Engineer: The target is a phospholipase/carboxylesterase/thioesterase domain-containing protein from Micrococcales: MTELSIDPELVVWSAEPEARHQHPLVVVMHGRGADEHDLAGLFPLLPAGFVYASLRAPHPAGPGFAWFDDTVEAPGDPRLASADAMADAVLAWLRRLPWQPTTVGALGFSQGGAMAAHLLRQGQGIVSFAVNMSGFAVSGSHPADAALAAAPPPAYWGRGSADPLFFPELVHRSETWLSRHTTLTSAVYPGLGHSVSDEMLRDVVDFLEARL

The starting nanobody, numbered sequentially along its chain, is: EVQLVESGGGLVQPGGSLRLSCAASGFYIILWNMYWVRQAPGKGLEWVSEIGQFGSSTKYPQSVRGRFTISRDNAKNTLYLQMNSLRPEDTAVYYCAKGPDQNNDAPVDLEDLVRGQGTLVTVSS

The two are predicted to dock like this:
């Protein structure tokens, strides 16, 4: 039985070890069934002022990996406690870095987007902004929600209008939580399915550049 | 401008192998579903392979499954098709292609794909 943890040897970095501490950090988290190489392909297209670290999710999911255990968690509706535990694993990894980043952001797609948003909740103030591409907000009331509403961190949330995974209740839950607890930049891209378009990526780049 | 340039075709004996390459410019292949299609002499276009955005999904028709492998190198903006156990019926012009738009979940009509000029593969004794 494997403990819930991030494997530091599998992290794909945008920079060589000696350069990593010179920049604010963005933690990068893939969608269900993918791996740490999936979003790493975006690094050359993202602002160079950050260093990026793409993590492997710890649960097996077909040929790849997932942030939530498919055998116990409902799709798009993981339990709050499960999301908290996964966020704690990411935070534990951050604390073991051989330096302390001055700023930490999170970026993800699908489940990884939900993780990015959830790190604002469970992150104890360590993660200061989130990019949520085609992801959701985790259900339930969280102890941090009041403080987030009082001082909302920046977040981006983008999704396709044709994304079949966004049923109305999921859209409503995610929009409600994000709008109340973050300084939200959001967009719905006409005709886009469950994927990242050139237009979405451009908006993500603009959002990230504003954090520098 | 969008360009797709195929290479790696040639004459090969049955049972042989070839690796096709497609250099893409004017767009980033990581943001697109990418395809290989082929056209045998006197025939219409036939879908040969598809690779999803970010490279996490690959699809093949039964005629090539287990013999052909689509892949890509996003850093080089290049798509590949590894073709093994080649047969005479694989003889065709092979085209690298991208979808007409980024609605990646919708079915794609082969005639709507944006294609390169192709590379000829001839499988003959």
């Amino acid at each position: 039985m494997t403990e819930l943890s991030i494997d530091p040897e599998l992290v794909v970095w945008s920079a060589e070890p000696e350069a990593r501490h010179q920049h604010p950090l963005v933690v990068v988290m893939h969608g269900r069934g993918a791996d740490e190489h999936d979003l790493a392909g975006l690094f050359p297209l993202l602002p160079a002022g950050f260093v990026y670290a793409s993590l492997r999710a710890p649960h097996p999911a077909g040929p790849g990996f997932a942030w939530f255990d498919d055998t116990v968690e409902a799709p798009g509706d993981p339990r709050l406690a499960s999301a908290d535990a996964m966020a704690d694993a990411v935070l534990a990894w951050l604390r073991r870095l051989p330096w302390q980043p001055t700023t930490v952001g999170a970026l993800g797609f699908s489940q990884g987007g939900a993780m990015a948003a959830h790190l604002l909740r469970q992150g104890q103030g360590i993660v200061s902004f989130a990019v949520n591409m085609s992801g959701f907000a985790v259900s339930g009331s969280h102890p941090a929600d009041a403080a987030l509403a009082a001082a909302p961190p920046p977040a981006y949330w983008g999704r396709g209008s044709a994304d079949p995974l966004f049923f109305p209740e999921l859209v409503h839950r995610s929009e409600t939580w994000l709008s109340r607890h973050t300084t939200l930049t959001s967009a719905v891209y006409p005709g886009l399915g469950h994927s990242v378009s050139d237009e979405m990526l451009r908006d993500v780049v603009d959002f990230l550049e504003a954090r520098l | 401008e969008v360009q797709l340039v195929e290479s790696g075709g040639g004459l090969v004996q049955p049972g042989g192998s070839l690796r096709l390459s497609c250099a893409a410019s004017g767009f980033y292949i990581i943001l697109w579903n990418m395809y290989w299609v082929r056209q045998a002499p006197g025939k219409g276009l036939e879908w040969v392979s598809e690779i999803g955005q970010f490279g996490s999904s690959t699809k093949y028709p039964q005629s090539v499954r287990g013999r052909f492998t689509i892949s890509r190198d996003n850093a080089k903006n290049t798509l590949y098709l590894q073709m093994n156990s080649l047969r005479p019926e694989d003889t065709a012009v092979y085209y690298c292609a991208k979808g007409p738009d980024q609605n990646n979940d919708a079915p794609v009509d082969l005639e709507d794909l944006v294609r390169g000029q192709g590379t000829l593969v001839t499988v003959s004794s």

All structures and outcomes here come from a predictive model, with no binding measured.

What does I30L/L31F/F54Y/D105S do?

Analyst: Computed binding goes down sharply. In the starting binder, Ile30 lies against the target's Gly41 and Leu42, Leu31 against its Asp198 and Leu201, and Phe54 against its Asp38, Leu39, Leu42 and Val196. Binder Asp105 hydrogen-bonds to the backbone of target His194. Added bulk may crowd this largely nonpolar patch, but the mutant has no reliable placement to confirm that.

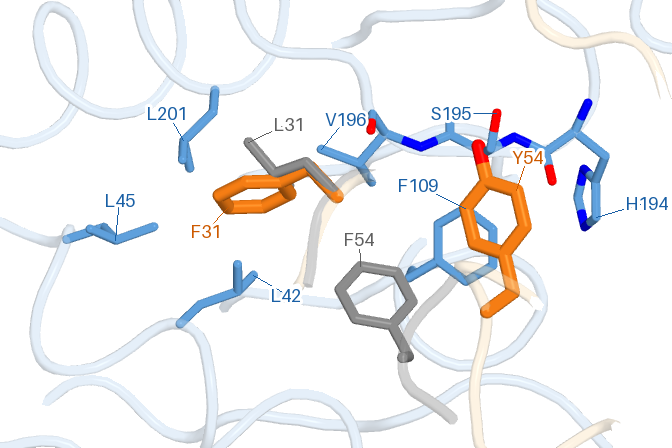
F54Y and L31F overlaid on the starting pose, with old side chains gray, new ones orange and target residues, including Leu42, Val196 and Leu201, blue. The close-ups each come from a single predicted structure, whose polar contacts are dashed; the discussion ignores those that don't recur across predictions.

Engineer: How about Q53W/P107D, in CDR2 and CDR3?

Analyst: It is expected to be a weaker binder. Binder Gln53 touches target Ser195 and Val196 and hydrogen-bonds to the latter's backbone, while binder Pro107 has no lasting contact. Losing that bond or proline's rigidity could matter, though the new pose is uncertain.

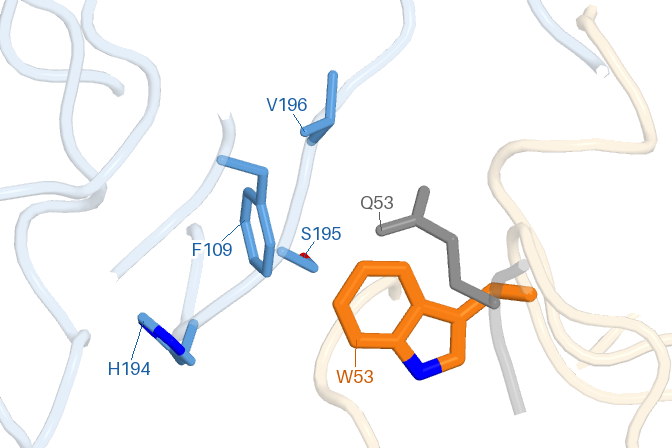
Q53W beside target Phe109, His194, Ser195 and Val196.

Engineer: And Q53Y/F54L/S57N/N104F?

Analyst: That mutant is predicted to bind far more weakly, and cannot be placed with confidence. It alters both contacting CDR2 residues, Gln53 and Phe54. In CDR3, Asn104 hydrogen-bonds to target Ser195, which a phenylalanine side chain cannot do.

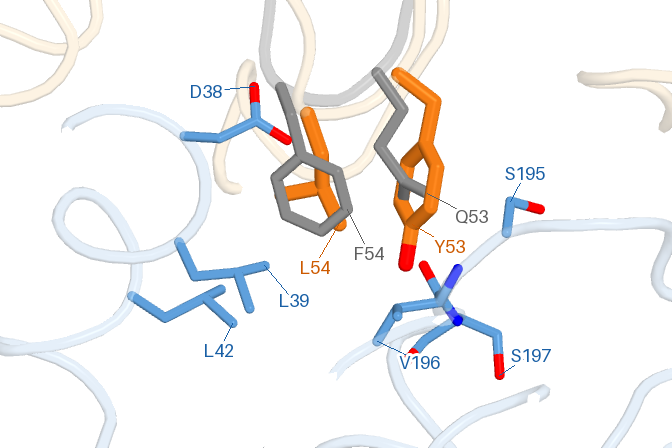
F54L and Q53Y overlaid on the starting pose, near target Leu39, Leu42 and Ser195.

Engineer: What happens with Y28A/F54W/S56Y?

Analyst: Computed binding goes down. Alanine removes the CDR1 ring that rests on target Leu45, while CDR2 gains bulk at position 54 and at the previously noncontacting 56. With the pose unresolved, I cannot separate lost packing from crowding.

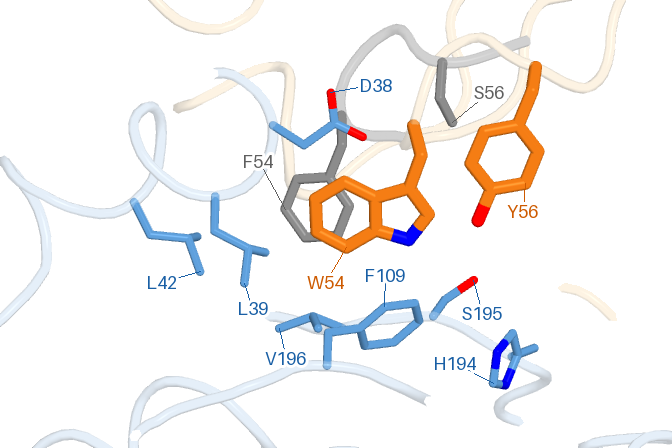
F54W and S56Y with target Asp38, Leu39, Leu42 and Val196.

Engineer: What about Y28L/L31M/Q53Y/N104S?

Analyst: A much weaker binder is expected, with no dependable pose. All the replaced residues touch the target. Tyrosine and the shorter serine may fail to reproduce the hydrogen bonds that binder Gln53 and Asn104 make to target Val196 and Ser195.

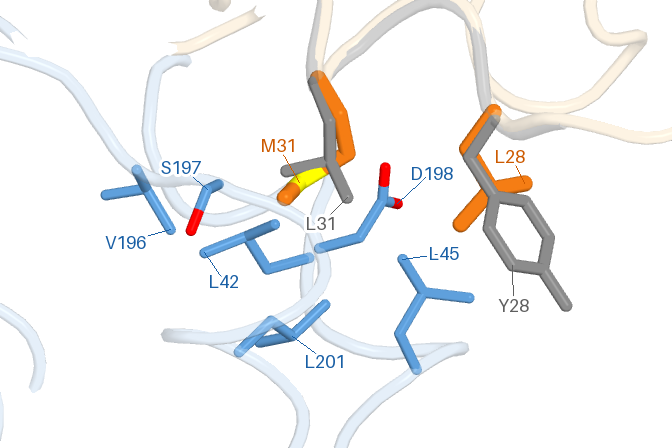
L31M and Y28L overlaid on the starting pose, near target Leu45, Asp198 and Leu201.

Engineer: How does Y28F/F54L/G99D fare?

Analyst: It is predicted to bind more weakly. Binder Phe28 still meets target Leu45, but the smaller Leu54 reaches only the target's Asp38 and Leu39, giving up Leu42 and Val196. Binder Gln53 also stops packing against Val196, and Asp99 adds a charge to CDR3 without a steady partner. Thinner nonpolar packing is a plausible cause.

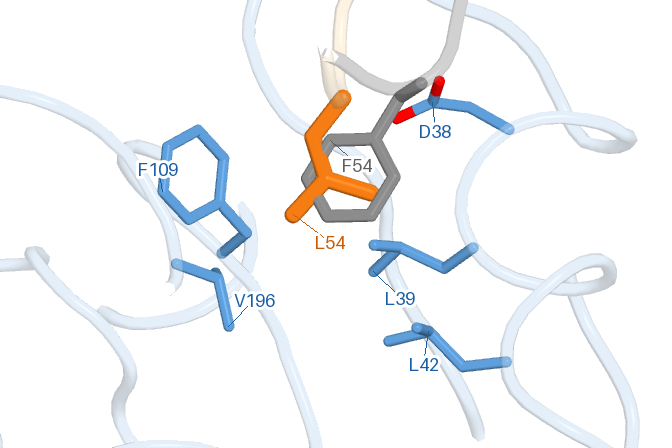
F54L among target Asp38, Leu39, Leu42 and Val196.

Engineer: And L31Y/N103Q/D105T?

Analyst: Computed binding falls steeply, leaving the pose in doubt. Tyrosine may be too large where binder Leu31 meets target Asp198 and Leu201. The CDR3 mutations also change the reach of side chains that contact target Gly191 and His194.

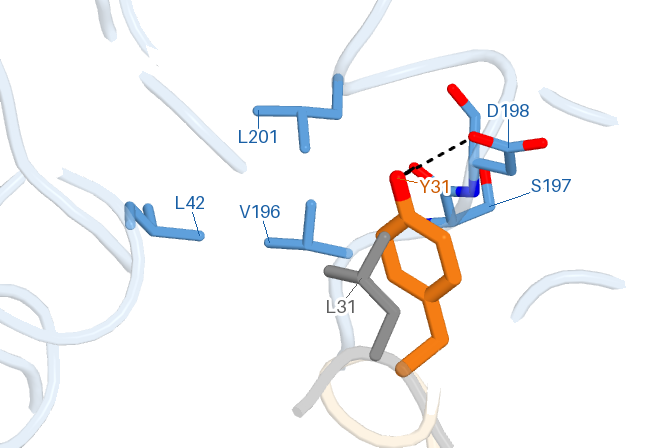
L31Y near target Val196, Asp198 and Leu201.

Engineer: What comes of Q53M/G99D/N104D?

Analyst: The prediction is far weaker binding, without a trustworthy pose. Methionine lacks the amide with which binder Gln53 bonds to target Val196. The new aspartates might also be unwelcome at a site that already carries the target's Asp38 and Asp198.

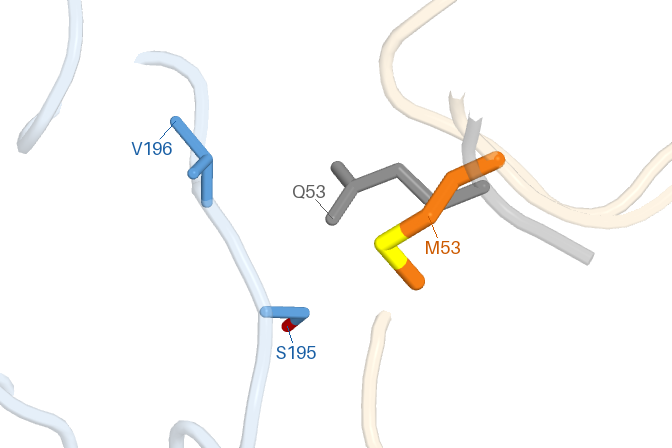
Q53M beside target Ser195 and Val196.

Engineer: What about Y28F/I29V/F54L?

Analyst: This mutant is predicted to bind more tightly and becomes the current lead. The pose shifts, so binder Phe28 meets target Asp198, Leu201 and Arg202 as well as Leu45, and its backbone hydrogen-bonds to Asp198. Binder Trp32 gains a bond to that aspartate too, and framework Asn74 to the backbone of target Gly41. Binder Leu54 keeps only target Leu42, while binder Gln53 trades its earlier contacts for a bond to target Ser195.

Y28F/F54L lost ground alongside G99D, so the accompanying mutation matters. Binder position 29 has no steady contact before or after; valine may act through loop shape, or Asp99 may simply have been harmful.

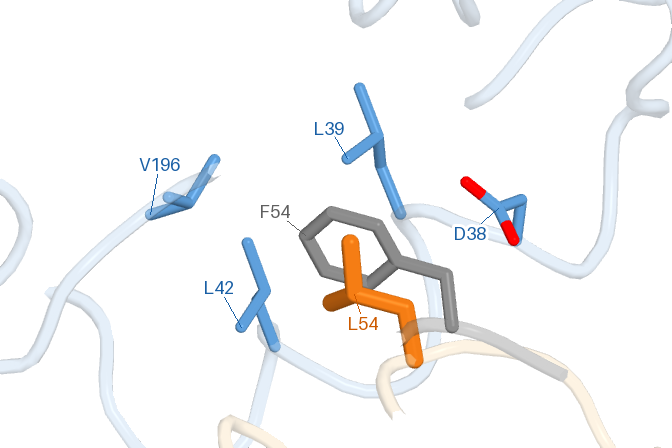
F54L with target Asp38, Leu39, Leu42 and Val196.

Engineer: On that lead, what does Q53W/A106E/E111P do?

Analyst: Computed binding drops a long way, and no clear pose emerges. The mutant replaces binder Gln53, which bonds to target Ser195. Neither CDR3 position has a regular contact in the lead, though proline could distort that loop.

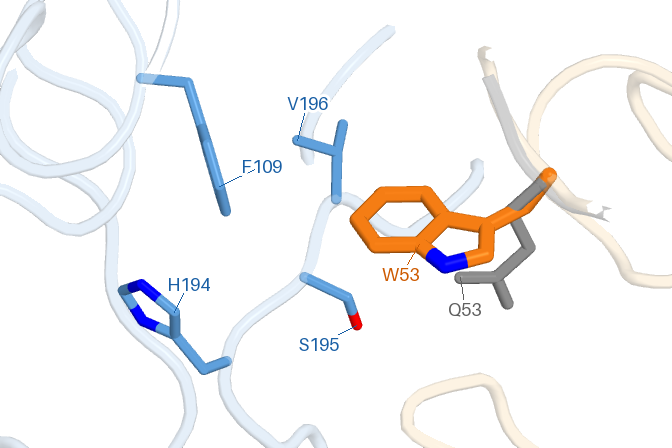
Q53W near target Phe109, Ser195 and Val196.

Engineer: And G26S/Q53W/G55S/N104H?

Analyst: It is expected to be a stronger binder, and takes over as the current lead. Binder Trp53 lays its ring against target Phe109 and Ser195. The hydrogen bond to Ser195 now comes from binder His104, where asparagine had no stable contact in the previous lead. Like the glycines before them, the new serines only graze the target.

Binder Gln102 exchanges packing on target Ser197 and a bond to the Asp198 side chain for contacts with target Leu192 and Val196, and binder Asn103 loses its bond to target Gly193. His104 taking on the polar role may explain why tryptophan suits this mutant and not the earlier ones, but nothing isolates that.

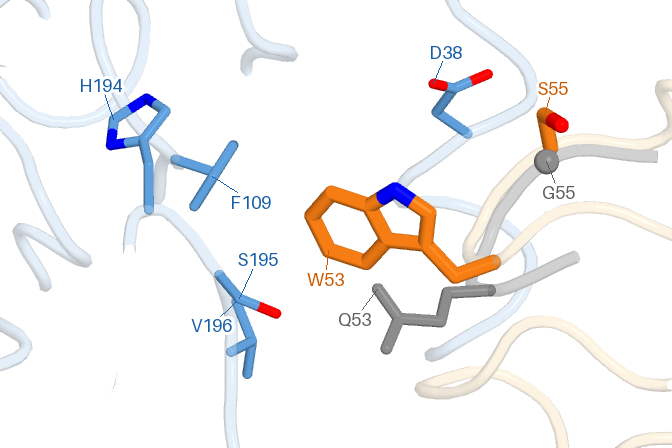
Q53W and G55S with target Asp38, Phe109 and Ser195.

Engineer: How does S57N/A106E compare?

Analyst: Computed binding is essentially unchanged, so the current lead stays. Neither binder position engages the target steadily, before or after.

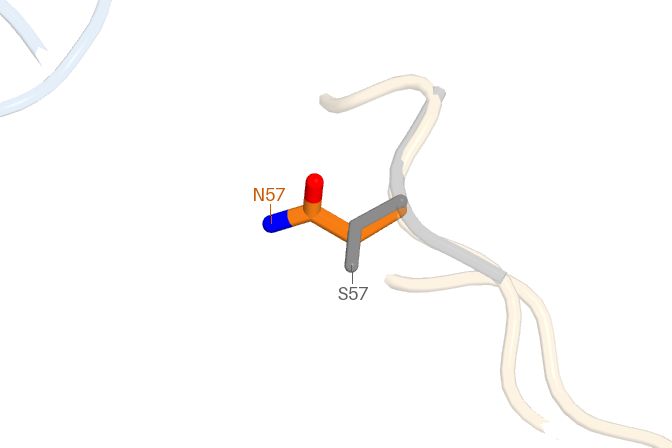
S57N, with no target residue close enough to draw.

Engineer: What happens with L54H/Q102I?

Analyst: It is predicted to bind much more weakly, with its placement uncertain. Histidine puts a polar ring where binder Leu54 now touches target Leu39 and Leu42. Isoleucine's side chain cannot replace the bond from binder Gln102 to the backbone of target Val196. Either mismatch could be responsible.

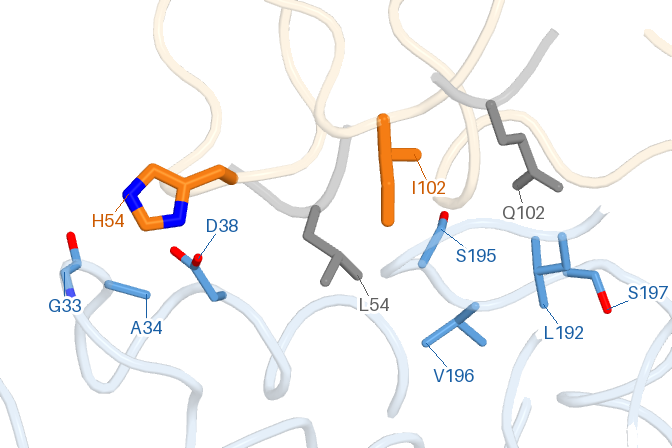
Q102I and L54H overlaid on the lead's pose, near target Asp38, Leu192 and Val196.

Engineer: And G52R/D105K?

Analyst: Computed binding goes up, making this the current lead. Neither position holds a target contact before or after, so the effect looks indirect, perhaps through positive charge complementing the site's aspartates. The backbone of binder Ser26 gains a hydrogen bond to target Arg202. Binder Gln102 leaves target Leu192 for Ser197 and bonds through its backbone to Ser195. Meanwhile, binder Leu31 and Trp53 lose touch with target Asp198 and Phe109, respectively.

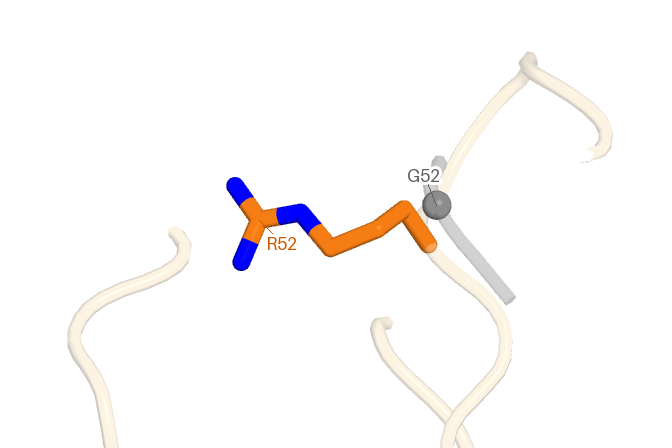
G52R, with no target residue within drawing range.

Engineer: What does S26G/F28Y/L54F/H104N give?

Analyst: A far weaker binder is expected from restoring these starting residues. Binder Gly26 loses the bond to target Arg202, and binder Tyr28 no longer packs against that arginine. Binder Asn104 lacks histidine's bond to target Ser195, while binder Trp53 and Gln102 shed contacts along the same target loop. Binder Phe54 keeps leucine's partners, and the Leu31 and Trp53 contacts lost in the previous step return. That points toward the losses around target Arg202 and Ser195.

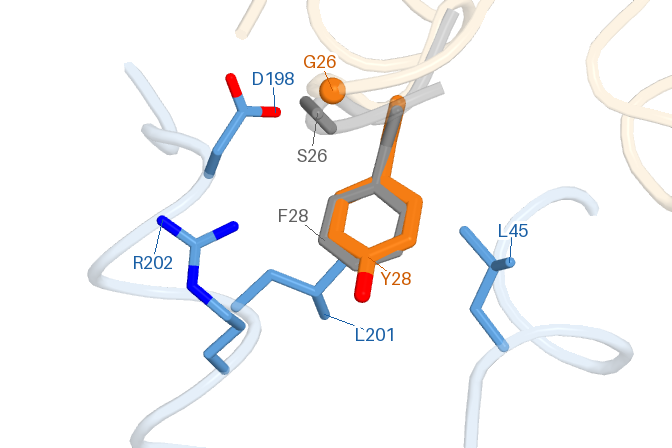
F28Y and S26G beside target Leu45, Asp198, Leu201 and Arg202.

Engineer: How about F28M/Q102D/N103H/H104S?

Analyst: Computed binding plunges, and the pose is unreliable. The mutant removes the binder's Phe28 ring and rewrites the CDR3 stretch that hydrogen-bonds to target Gly191, Gly193, Ser195 and Asp198. Binder Asp102 might also repel Asp198, to which glutamine can donate a bond.

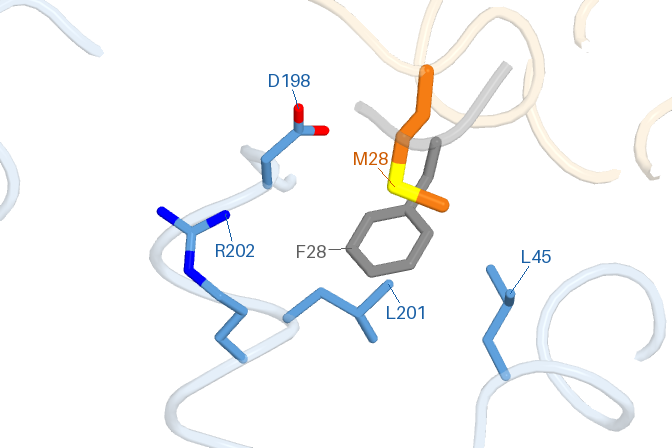
F28M among target Leu45, Asp198, Leu201 and Arg202.

Engineer: And F28Y/W53H/G99D/A106G?

Analyst: This one is predicted to bind more weakly. Again binder Tyr28 misses target Arg202, and the bond from binder Ser26 to it disappears. The binder's smaller His53 only brushes target Ser195, whereas tryptophan covers both it and Val196. Binder Leu54 and Gln102 pick up target Val196 but lose contacts with its Leu39 and Ser195. The mutated CDR3 positions still have no steady partner.

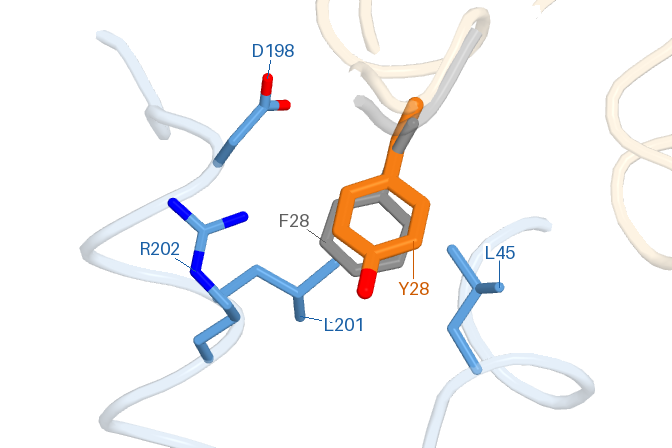
F28Y near target Leu45, Asp198, Leu201 and Arg202.

Engineer: What about F28Y/W53L/L54I?

Analyst: Computed binding goes down heavily. Besides adding a hydroxyl to binder Phe28, the mutant removes the ring lying on target Ser195 and Val196 and changes the branching of the side chain against target Asp38, Leu39 and Leu42. Shape may matter as much as hydrophobicity, although there is no firm pose to show it.

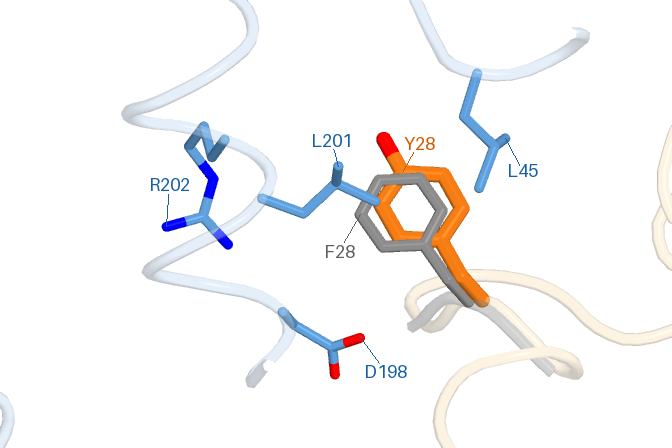
F28Y with target Leu45, Asp198, Leu201 and Arg202.

Engineer: Which design comes out best overall?

Analyst: The one combining Y28F/I29V/F54L, G26S/Q53W/G55S/N104H and G52R/D105K. It is predicted to bind far more tightly than the start, with a confidently modelled interface: EVQLVESGGGLVQPGGSLRLSCAASSFFVILWNMYWVRQAPGKGLEWVSEIRWLSSSTKYPQSVRGRFTISRDNAKNTLYLQMNSLRPEDTAVYYCAKGPDQNHKAPVDLEDLVRGQGTLVTVSS

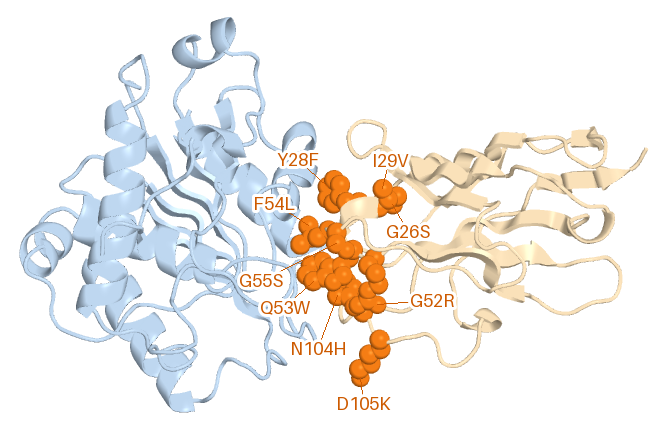
The final complex, with the target pale blue, the binder pale orange and side chains that differ from the start as orange spheres.

Engineer: So what does this target want from a binder?

Analyst: The predictions favor nonpolar side chains against its helices. Binder Phe28 spans target Leu45, Asp198, Leu201 and Arg202. Binder Ile30 and Leu54 cover the patch around target Leu42, and binder Leu31 meets target Val196 and Leu201.

Along the target's stretch from Gly191 to Asp198, they favor hydrogen-bonding partners, supplied by binder Gln102, Asn103, His104 and Trp32, with the broad ring of Trp53 packed alongside. The backbone of binder Ser26 and framework Asn74 add bonds to the helices, and positive charge at binder positions 52 and 105 appears helpful as a pair.

They disfavor combinations that return tyrosine to binder position 28, shrink Trp53, put a polar ring at 54, add aspartate at 99 or strip CDR3 of its hydrogen bonds. Every mutant carries several mutations, so these preferences are inferred from groups, and a side chain's value can depend on what changes with it.